Interviewer: A helix in our target, a DUF4440 domain-containing protein, presents a histidine to a nanobody binder.

The target is: MRLLLLVTASLLASRALSQTPTAPPPPPAPVDIVKLEQNLWTTMAEGDFAAVHALFTPDFIQVDKHIQALDTLLITLKHCKLESYELRDLQVRILTPDSALTAYHVVNTFNCGTSDKPSLMNNDNNSVTVWVRQPKSGSWLAQAHTETPAKP

The starting nanobody is: QVQLQESGGGSVQPGGSLTLSCAASGYTNSIFVMGWFRQAPGKENEGVAAIVIGDGSTTYADSVKGRFTISRDNAKDTVYLRMNSLKPEDTAIYYCASGNPFVLEPEYFDYWGQGTQVTVSS

The predicted pose of the binder on its target:
């Protein structure tokens, strides 16, 4: 009687732990696409070039007057300081579980000079950023960004 | 507005040297990159050299590396192109330009000078 009770308890424990199919893991917590966009601009304003680089996919493009690869964009960021920015009317569109876009109006100033010899780039643009979730890491990175002058 | 004025063009023999100057005036606080471009007869406009005014970083076309040097004098709002070991292939109209971003692509340059002729006699 005591040995049979021990064997049945082990089988029940084994069945409960290993053999019951589980539901798929719960979806990850919702990503806050607004915070992704805000963090991109905050990180640029902090001037940490390595941190900025890490926010983009390797195949990132920017579309403005030209189609720019990531390396071309980073050349500008490397030589410039984002001194001010304001995001207005930020909208989000969830495209798939793994992709979203933002659309917004941005007013900003970059200084691509020094304090003694400033070189001010004042921008007033309508912009889209395409955010994609990376299959391996689950991190959301910017894959595309547009800049269109808000007024001619 | 930014205005750009080139000077220093002329004729030299192969192996000679010239220095071009480009003086900027107007709203020079808006200048990020200044560069030199050139156009030979029957050829497209090509980038020669560019400099970031703020930190002095430079880039060169492969065809001029080791022979040409771009430099700046921010007190005078002027950039220079020192051209050494000149070849007949360097014969062109040379243009000063100002733009953004830091690349040798003429489509990124908004302000242009009138050009200065450089002739390397064969």
């Amino acid at each position: 009687m005591r040995l049979l009770l021990l064997v049945t308890a082990s089988l029940l424990a084994s069945r409960a732990l290993s053999q019951t199919p589980t539901a798929p893991p719960p979806p990850p917590a919702p990503v806050d696409i607004v915070k992704l966009e805000q963090n991109l601009w905050t990180t640029m304003a902090e001037g940490d070039f390595a941190a900025v680089h890490a926010l983009f996919t390797p195949d990132f493009i920017q579309v403005d007057k030209h189609i720019q690869a990531l390396d071309t964009l980073l050349i500008t960021l490397k030589h410039c300081k984002l001194e001010s920015y304001e995001l207005r009317d930020l909208q989000v569109r969830i495209l798939t579980p793994d992709s979203a876009l933002t659309a917004y109006h941005v007013v900003n100033t970059f200084n691509c000079g020094t304090s003694d010899k400033p070189s001010l780039m004042n921008n007033d643009n309508n912009s889209v950023t395409v955010w994609v979730r990376q299959p391996k890491s689950g991190s959301w990175l910017a894959q595309a960004h547009t800049e269109t002058p808000a007024k001619p | 507005q930014v205005q750009l004025q080139e000077s220093g063009g002329g004729s030299v023999q192969p192996g000679g040297s010239l220095t071009l100057s480009c003086a900027a005036s107007g709203y020079t606080n808006s200048i990020f990159v200044m560069g030199w471009f050139r156009q030979a007869p029957g050829k497209e406009n090509e980038g020669v050299a560019a400099i970031v005014i703020g930190d002095g970083s430079t880039t060169y076309a492969d065809s001029v590396k080791g022979r040409f040097t771009i430099s700046r004098d921010n007190a005078k709002d002027t950039v220079y192109l020192r051209m050494n070991s000149l070849k007949p292939e360097d014969t062109a109209i040379y243009y000063c330009a100002s733009g953004n971003p830091f690349v040798l692509e003429p489509e990124y340059f908004d302000y242009w000078g009138q050009g200065t002729q450089v002739t390397v006699s064969s």

Numbering sequentially along each chain, what surrounds that histidine?

Designer: It is the target's H79, met by binder residues F32, V52, D55 and F102. Nearby, CDR1 reaches the target's S119 to M121, and CDR3 reaches its K65 and H66. All structures and binding effects here are computed, not measured.

Interviewer: Is the variant with S30Y in CDR1 and V52S in CDR2 worse at binding?

Designer: Yes, it is predicted to be far worse, with no reliable placement. Binder S30 only grazes the target's S119 to M121, while V52 rests against H79. Tyrosine may crowd the former, or serine may give up useful nonpolar contact.

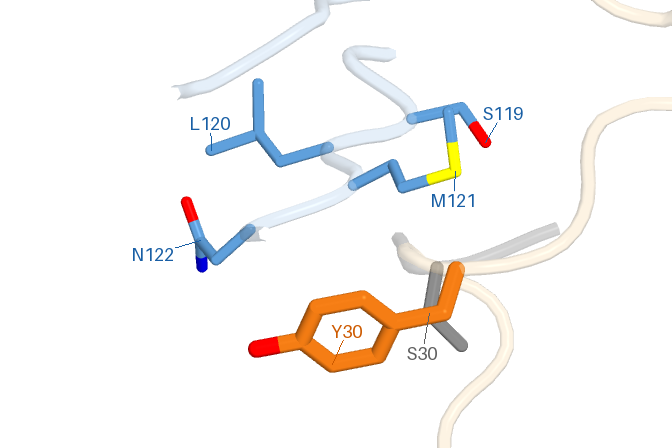
S30Y near target S119 to N122, with the old side chain gray, the new one orange and target residues blue. In every panel, a dashed line is a polar contact in that particular model; the text follows the consensus of the predictions, so the two can differ.

Interviewer: Do N100R and P101V, in CDR3, undermine what the parent sequence does well?

Designer: No, they are predicted to build on it, and both are kept. Binder N100 hardly reaches the target, whereas the longer arginine lies against M121 and hydrogen-bonds to N123. V101 loosens proline's contact with target T72. That suggests arginine drives the gain, though neither mutation is tested alone.

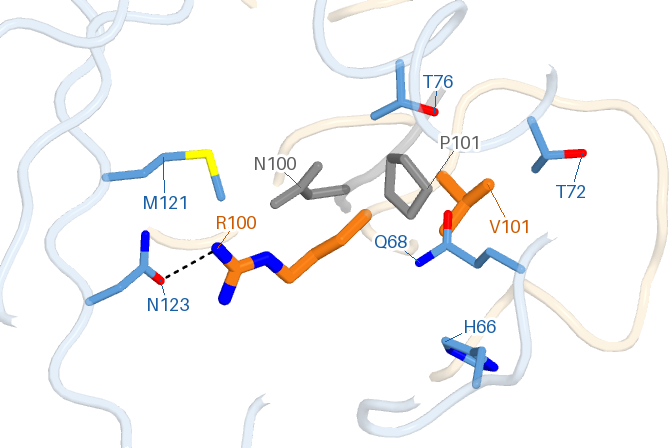
N100R and P101V with target T72, T76, M121 and N123.

Interviewer: After F32Y in CDR1, with G54S and S57Y in CDR2, is binding more or less avid?

Designer: Much less, by prediction, and the pose is uncertain. Binder F32 nestles among target T76, H79, C80, C112 and M121, where an added hydroxyl may fit poorly. G54 skims C112 and G113, and S57 hydrogen-bonds to H79, so enlarging either could also interfere.

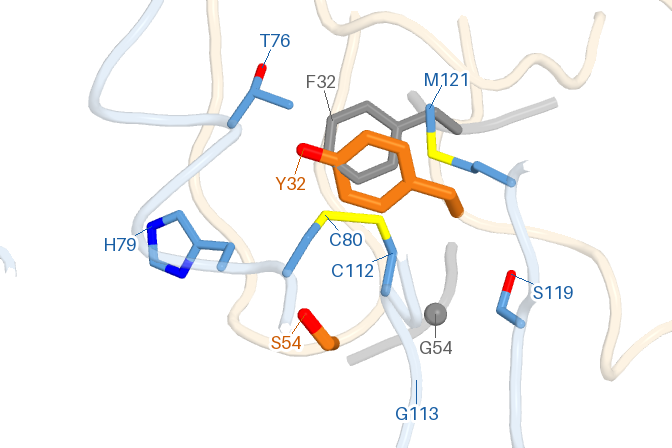
F32Y and G54S with target H79, C80, C112, G113 and M121.

Interviewer: How does the binder compare following D55H, F102L and D110Q?

Designer: It is modelled as far worse, without a dependable complex. The mutations disturb binder D55's hydrogen bond to target H79, remove the F102 ring from I75 and H79, and neutralize the charge D110 pairs with K65. Any could be responsible.

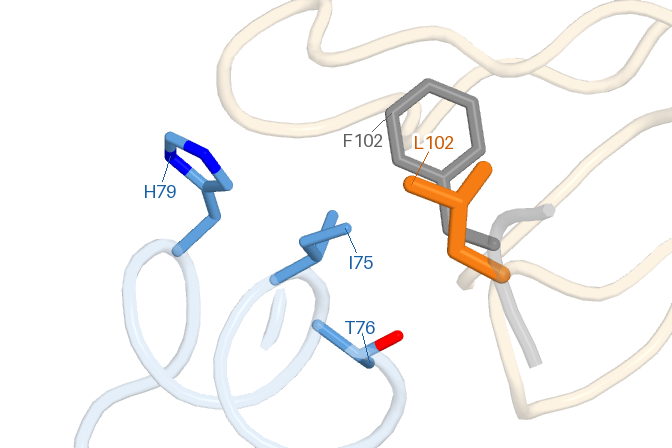
F102L with target I75, T76 and H79.

Interviewer: Is D55E, in CDR2, worth synthesizing for tighter binding?

Designer: Probably not; predicted binding is about unchanged. Glutamate preserves the carboxylate, hydrogen bond and packing at target H79, and adds a backbone hydrogen bond with C112. The extra length seems tolerated, but the parent sequence keeps D55.

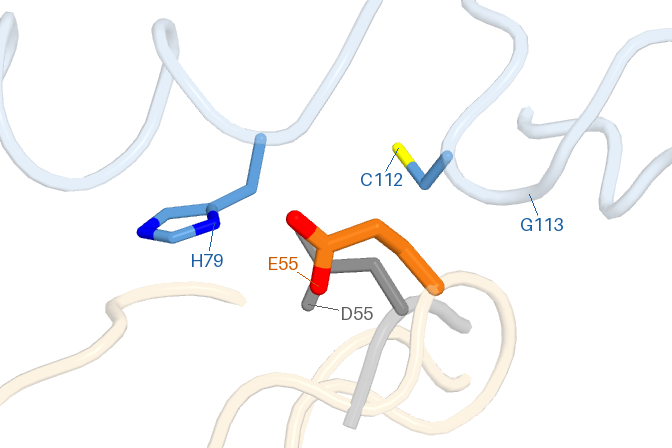
D55E with target H79, C112 and G113.

Interviewer: Is the F32Q and D55N variant a worse binder?

Designer: Yes, it is predicted to be worse. Of binder F32's target neighbors, glutamine retains only M121. N55 still hydrogen-bonds to H79 but no longer lies snugly against it. A polar amide may suit the sulfur-rich patch poorly, though the lost charge could matter too.

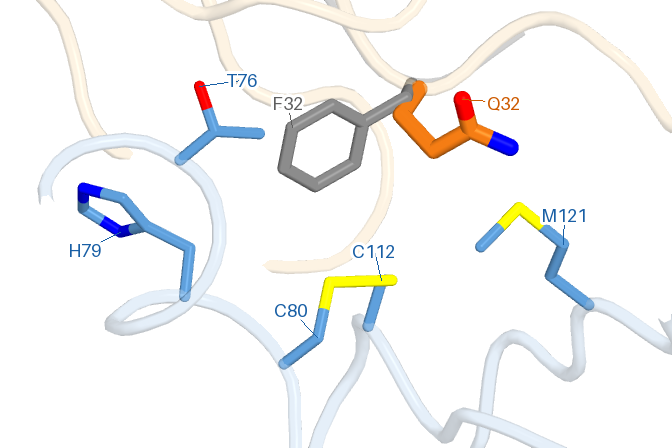
F32Q with target T76, H79, C80, C112 and M121.

Interviewer: Do V52Y and D55Y undermine the parent sequence?

Designer: Yes, severely in the prediction, which finds no trustworthy arrangement. Both original CDR2 residues touch target H79. Large rings may overcrowd it, and the carboxylate that hydrogen-bonds to it is gone.

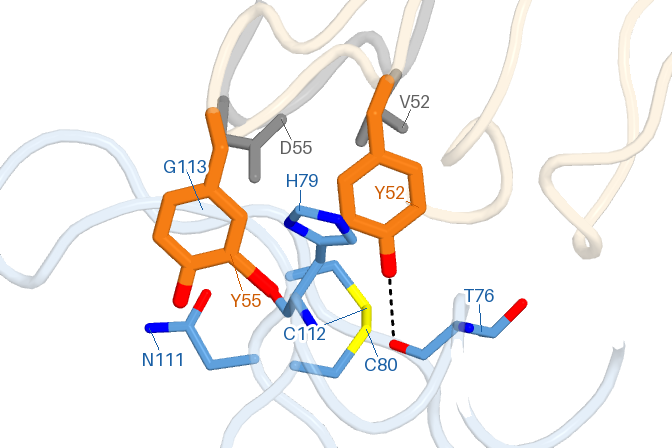
V52Y and D55Y with target T76, H79, C80 and C112.

Interviewer: With G54R, S57A and F102N, does the binder hold on more or less avidly?

Designer: Far less, the prediction suggests, and its position is unresolved. Alanine removes the hydroxyl that bonds to target H79, asparagine replaces the ring beside it, and arginine adds bulk near C112 and G113. Their effects cannot be separated.

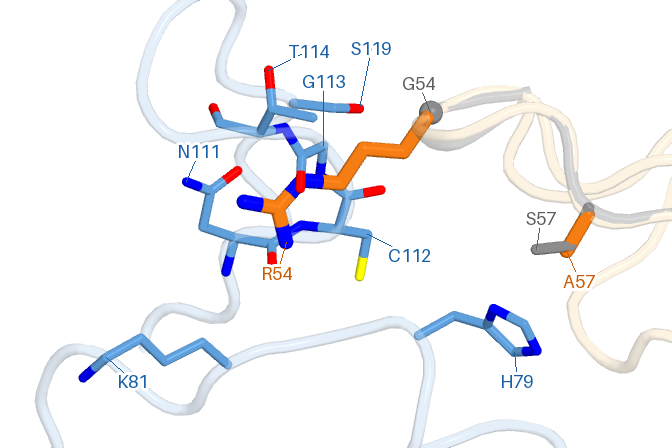
G54R and S57A, laid onto the parent sequence's pose, with target H79, C112 and G113.

Interviewer: How does V101Q with F102T compare?

Designer: Predicted binding is much worse, with no convincing fit. Binder V101 only brushes the target, so the likelier cost is losing F102's broad face against I75 and H79, which small, polar threonine can hardly replace.

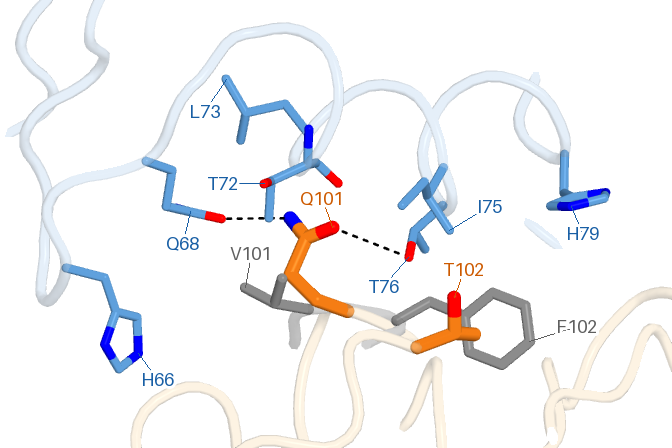
V101Q and F102T with target Q68, T72, I75 and H79.

Interviewer: Is F102L with E107A, both in CDR3, worth making?

Designer: No, it is expected to bind far worse, and its docking is doubtful. Binder E107 hydrogen-bonds to target H66 through its backbone, which alanine also has. That points tentatively to F102L: leucine is hydrophobic but offers H79 no flat ring.

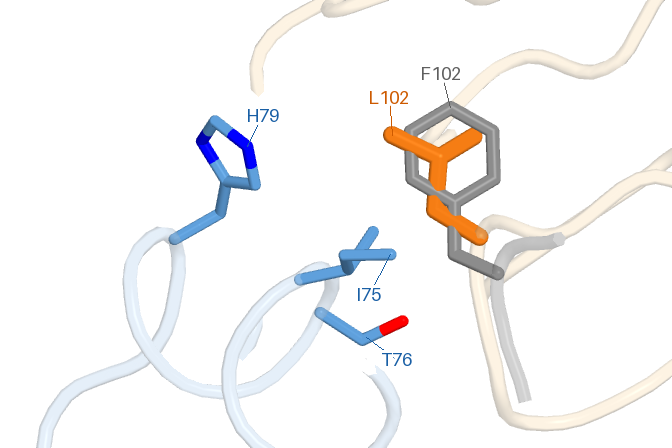
F102L beside target I75, T76 and H79.

Interviewer: Is the V52S, G54M and Y108L variant worse?

Designer: Yes, far worse by prediction, with no settled binding mode. Binder Y108, in CDR3, lies against target H66 and T72 and hydrogen-bonds to the I67 backbone, which leucine's side chain cannot do. Shrinking V52 beside H79 and enlarging G54 may contribute.

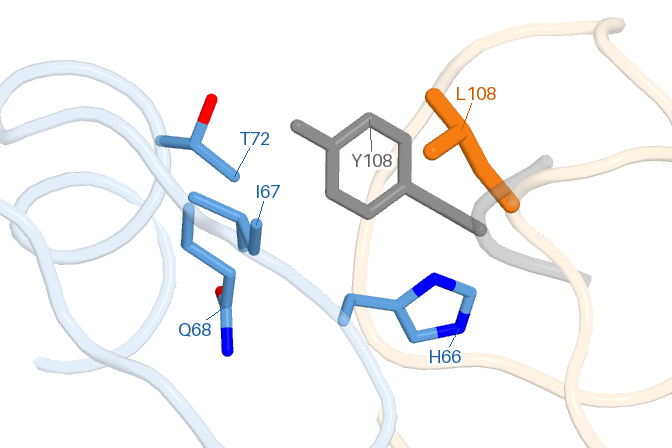
Y108L with target H66, I67, Q68 and T72.

Interviewer: Does F102Y undermine the parent sequence?

Designer: No, it is predicted to improve on it and is carried forward. Tyrosine keeps the ring against target H79 and the backbone hydrogen bond to T76. Contact with I75 fades, while binder V101 settles against target Q68. The hydroxyl shows no bond of its own, so the gain is not fully explained.

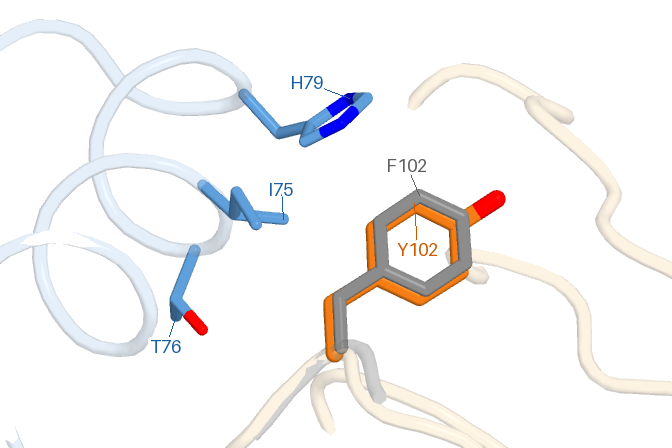
F102Y with target I75, T76 and H79.

Interviewer: After S57F and D110E, is binding more or less avid?

Designer: Much less in the model, which cannot place the binder securely. Phenylalanine cannot supply binder S57's side-chain hydrogen bond to target H79. Glutamate keeps D110's charge, but its length may upset the hydrogen bond to target H66.

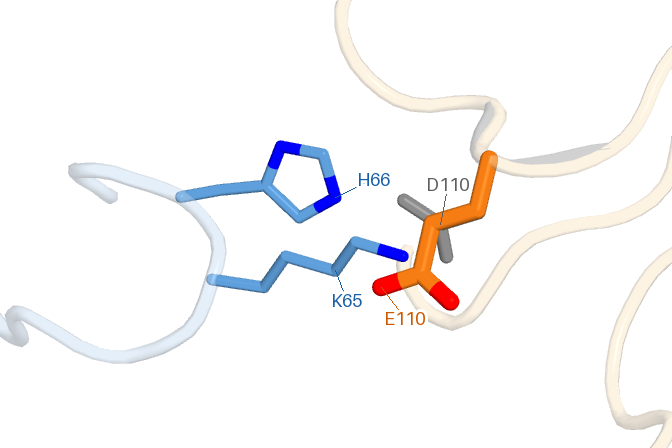
D110E, laid onto the parent sequence's pose, with target K65 and H66.

Interviewer: How does the binder fare following Y102W and Y108R?

Designer: Far worse, as computed, and the complex is uncertain. Tryptophan may be too large for binder Y102's place beside target H79. Arginine replaces the ring against target H66 with a positive charge near K65, which could also hurt.

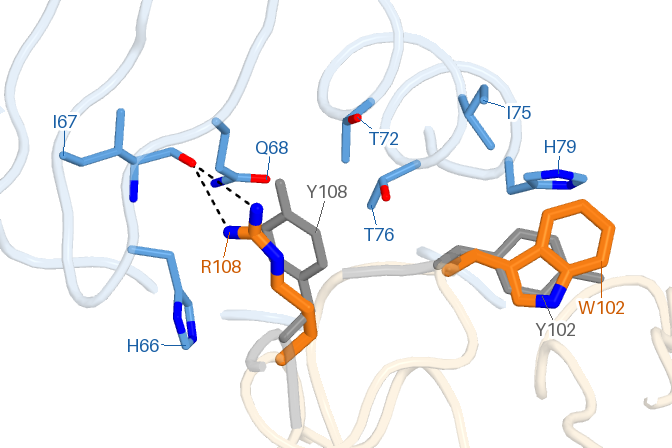
Y102W and Y108R with target H66, T72, T76 and H79.

Interviewer: Would S30T, Y102D and Y108A be worth synthesizing together?

Designer: No, predicted binding is far worse, with no credible pose. Binder S30 scarcely meets target M121, and threonine is a modest change. Stripping the rings from target H79 and H66 seems the likelier cause.

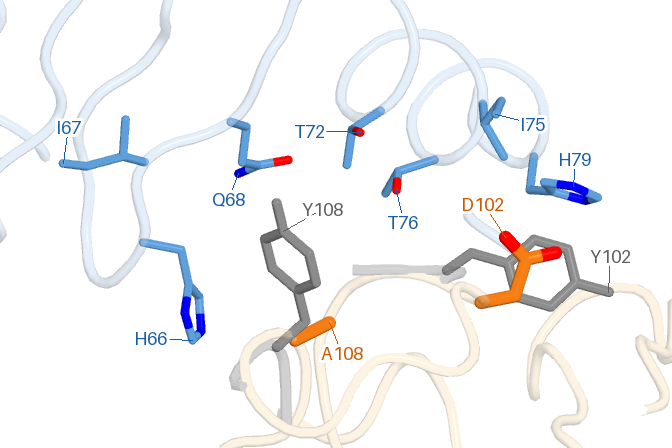
Y102D and Y108A, laid onto the parent sequence's pose, with target H66, T76 and H79.

Interviewer: Is the variant with V103L and E107K, in CDR3, worse?

Designer: Yes, it is predicted to be much worse. Leucine keeps valine's contact with target T72 and adds I75. But K107 loses the backbone hydrogen bond to target H66, binder D110 loses its bond there too, and V101 leaves target Q68. The charge reversal or the added bulk may shift the loop.

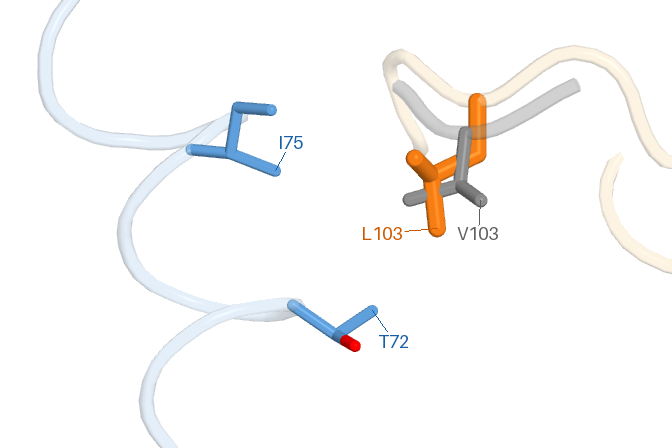
V103L with target T72 and I75.

Interviewer: Do F32L, E107G and F109M undermine the parent sequence?

Designer: No, they are predicted to build on it, and all are kept. Binder L32 holds target C112 and M121 while releasing T76, H79 and C80. G107 loses the backbone bond to target H66, which M109, like F109, only grazes. Meanwhile binder N29 gains contact with target M121 and N122, including a hydrogen bond to the N122 backbone. Smaller leucine may let CDR1 settle closer, but no mutation is isolated.

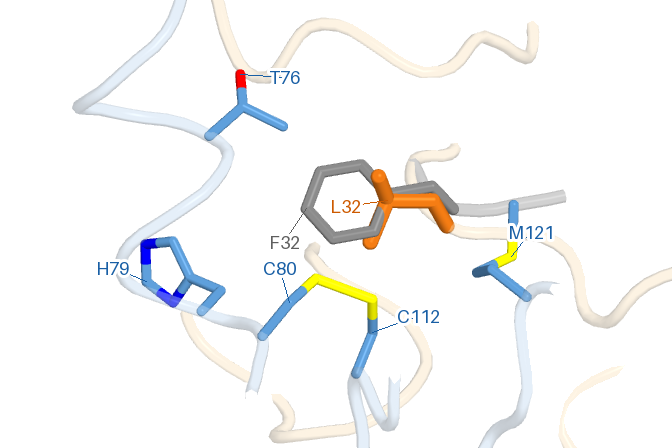
F32L with target T76, H79, C80, C112 and M121.

Interviewer: Which design is best overall?

Designer: That one, combining F32L, N100R, P101V, F102Y, E107G and F109M. It is predicted to bind far better than the start, with a confidently modelled interface.

Its sequence is: QVQLQESGGGSVQPGGSLTLSCAASGYTNSILVMGWFRQAPGKENEGVAAIVIGDGSTTYADSVKGRFTISRDNAKDTVYLRMNSLKPEDTAIYYCASGRVYVLEPGYMDYWGQGTQVTVSS

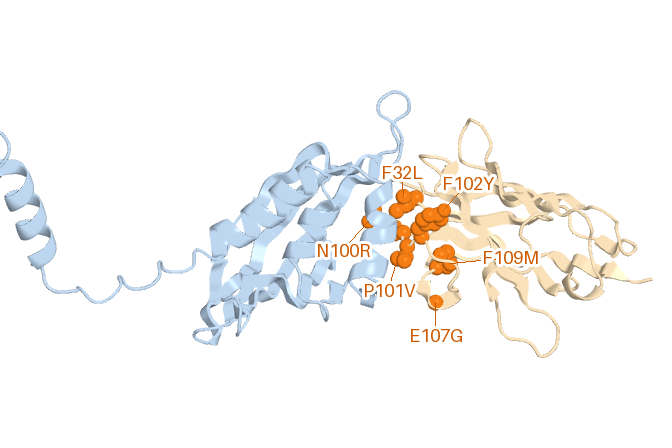
The final complex, with the target pale blue, the binder pale orange and side chains that differ from the start as orange spheres.

Interviewer: So what does this target want?

Designer: Around target H79, the predictions favor a ring at binder position 102, preferably tyrosine, a compact valine at 52 and an acidic residue at 55. Target C112 and M121 appear to suit a nonpolar side chain at 32. Binder R100 reaches target M121 and N123, while N29 and S30 hydrogen-bond to the neighboring backbone. At target K65 and H66, the favored designs keep binder Y108 and D110.

The predictions discourage variants that remove the ring at 102 or 108, put bulk into CDR2, make 32 more polar or pair L103 with K107. Those warnings all come from combined mutations, so each is tentative for any single position.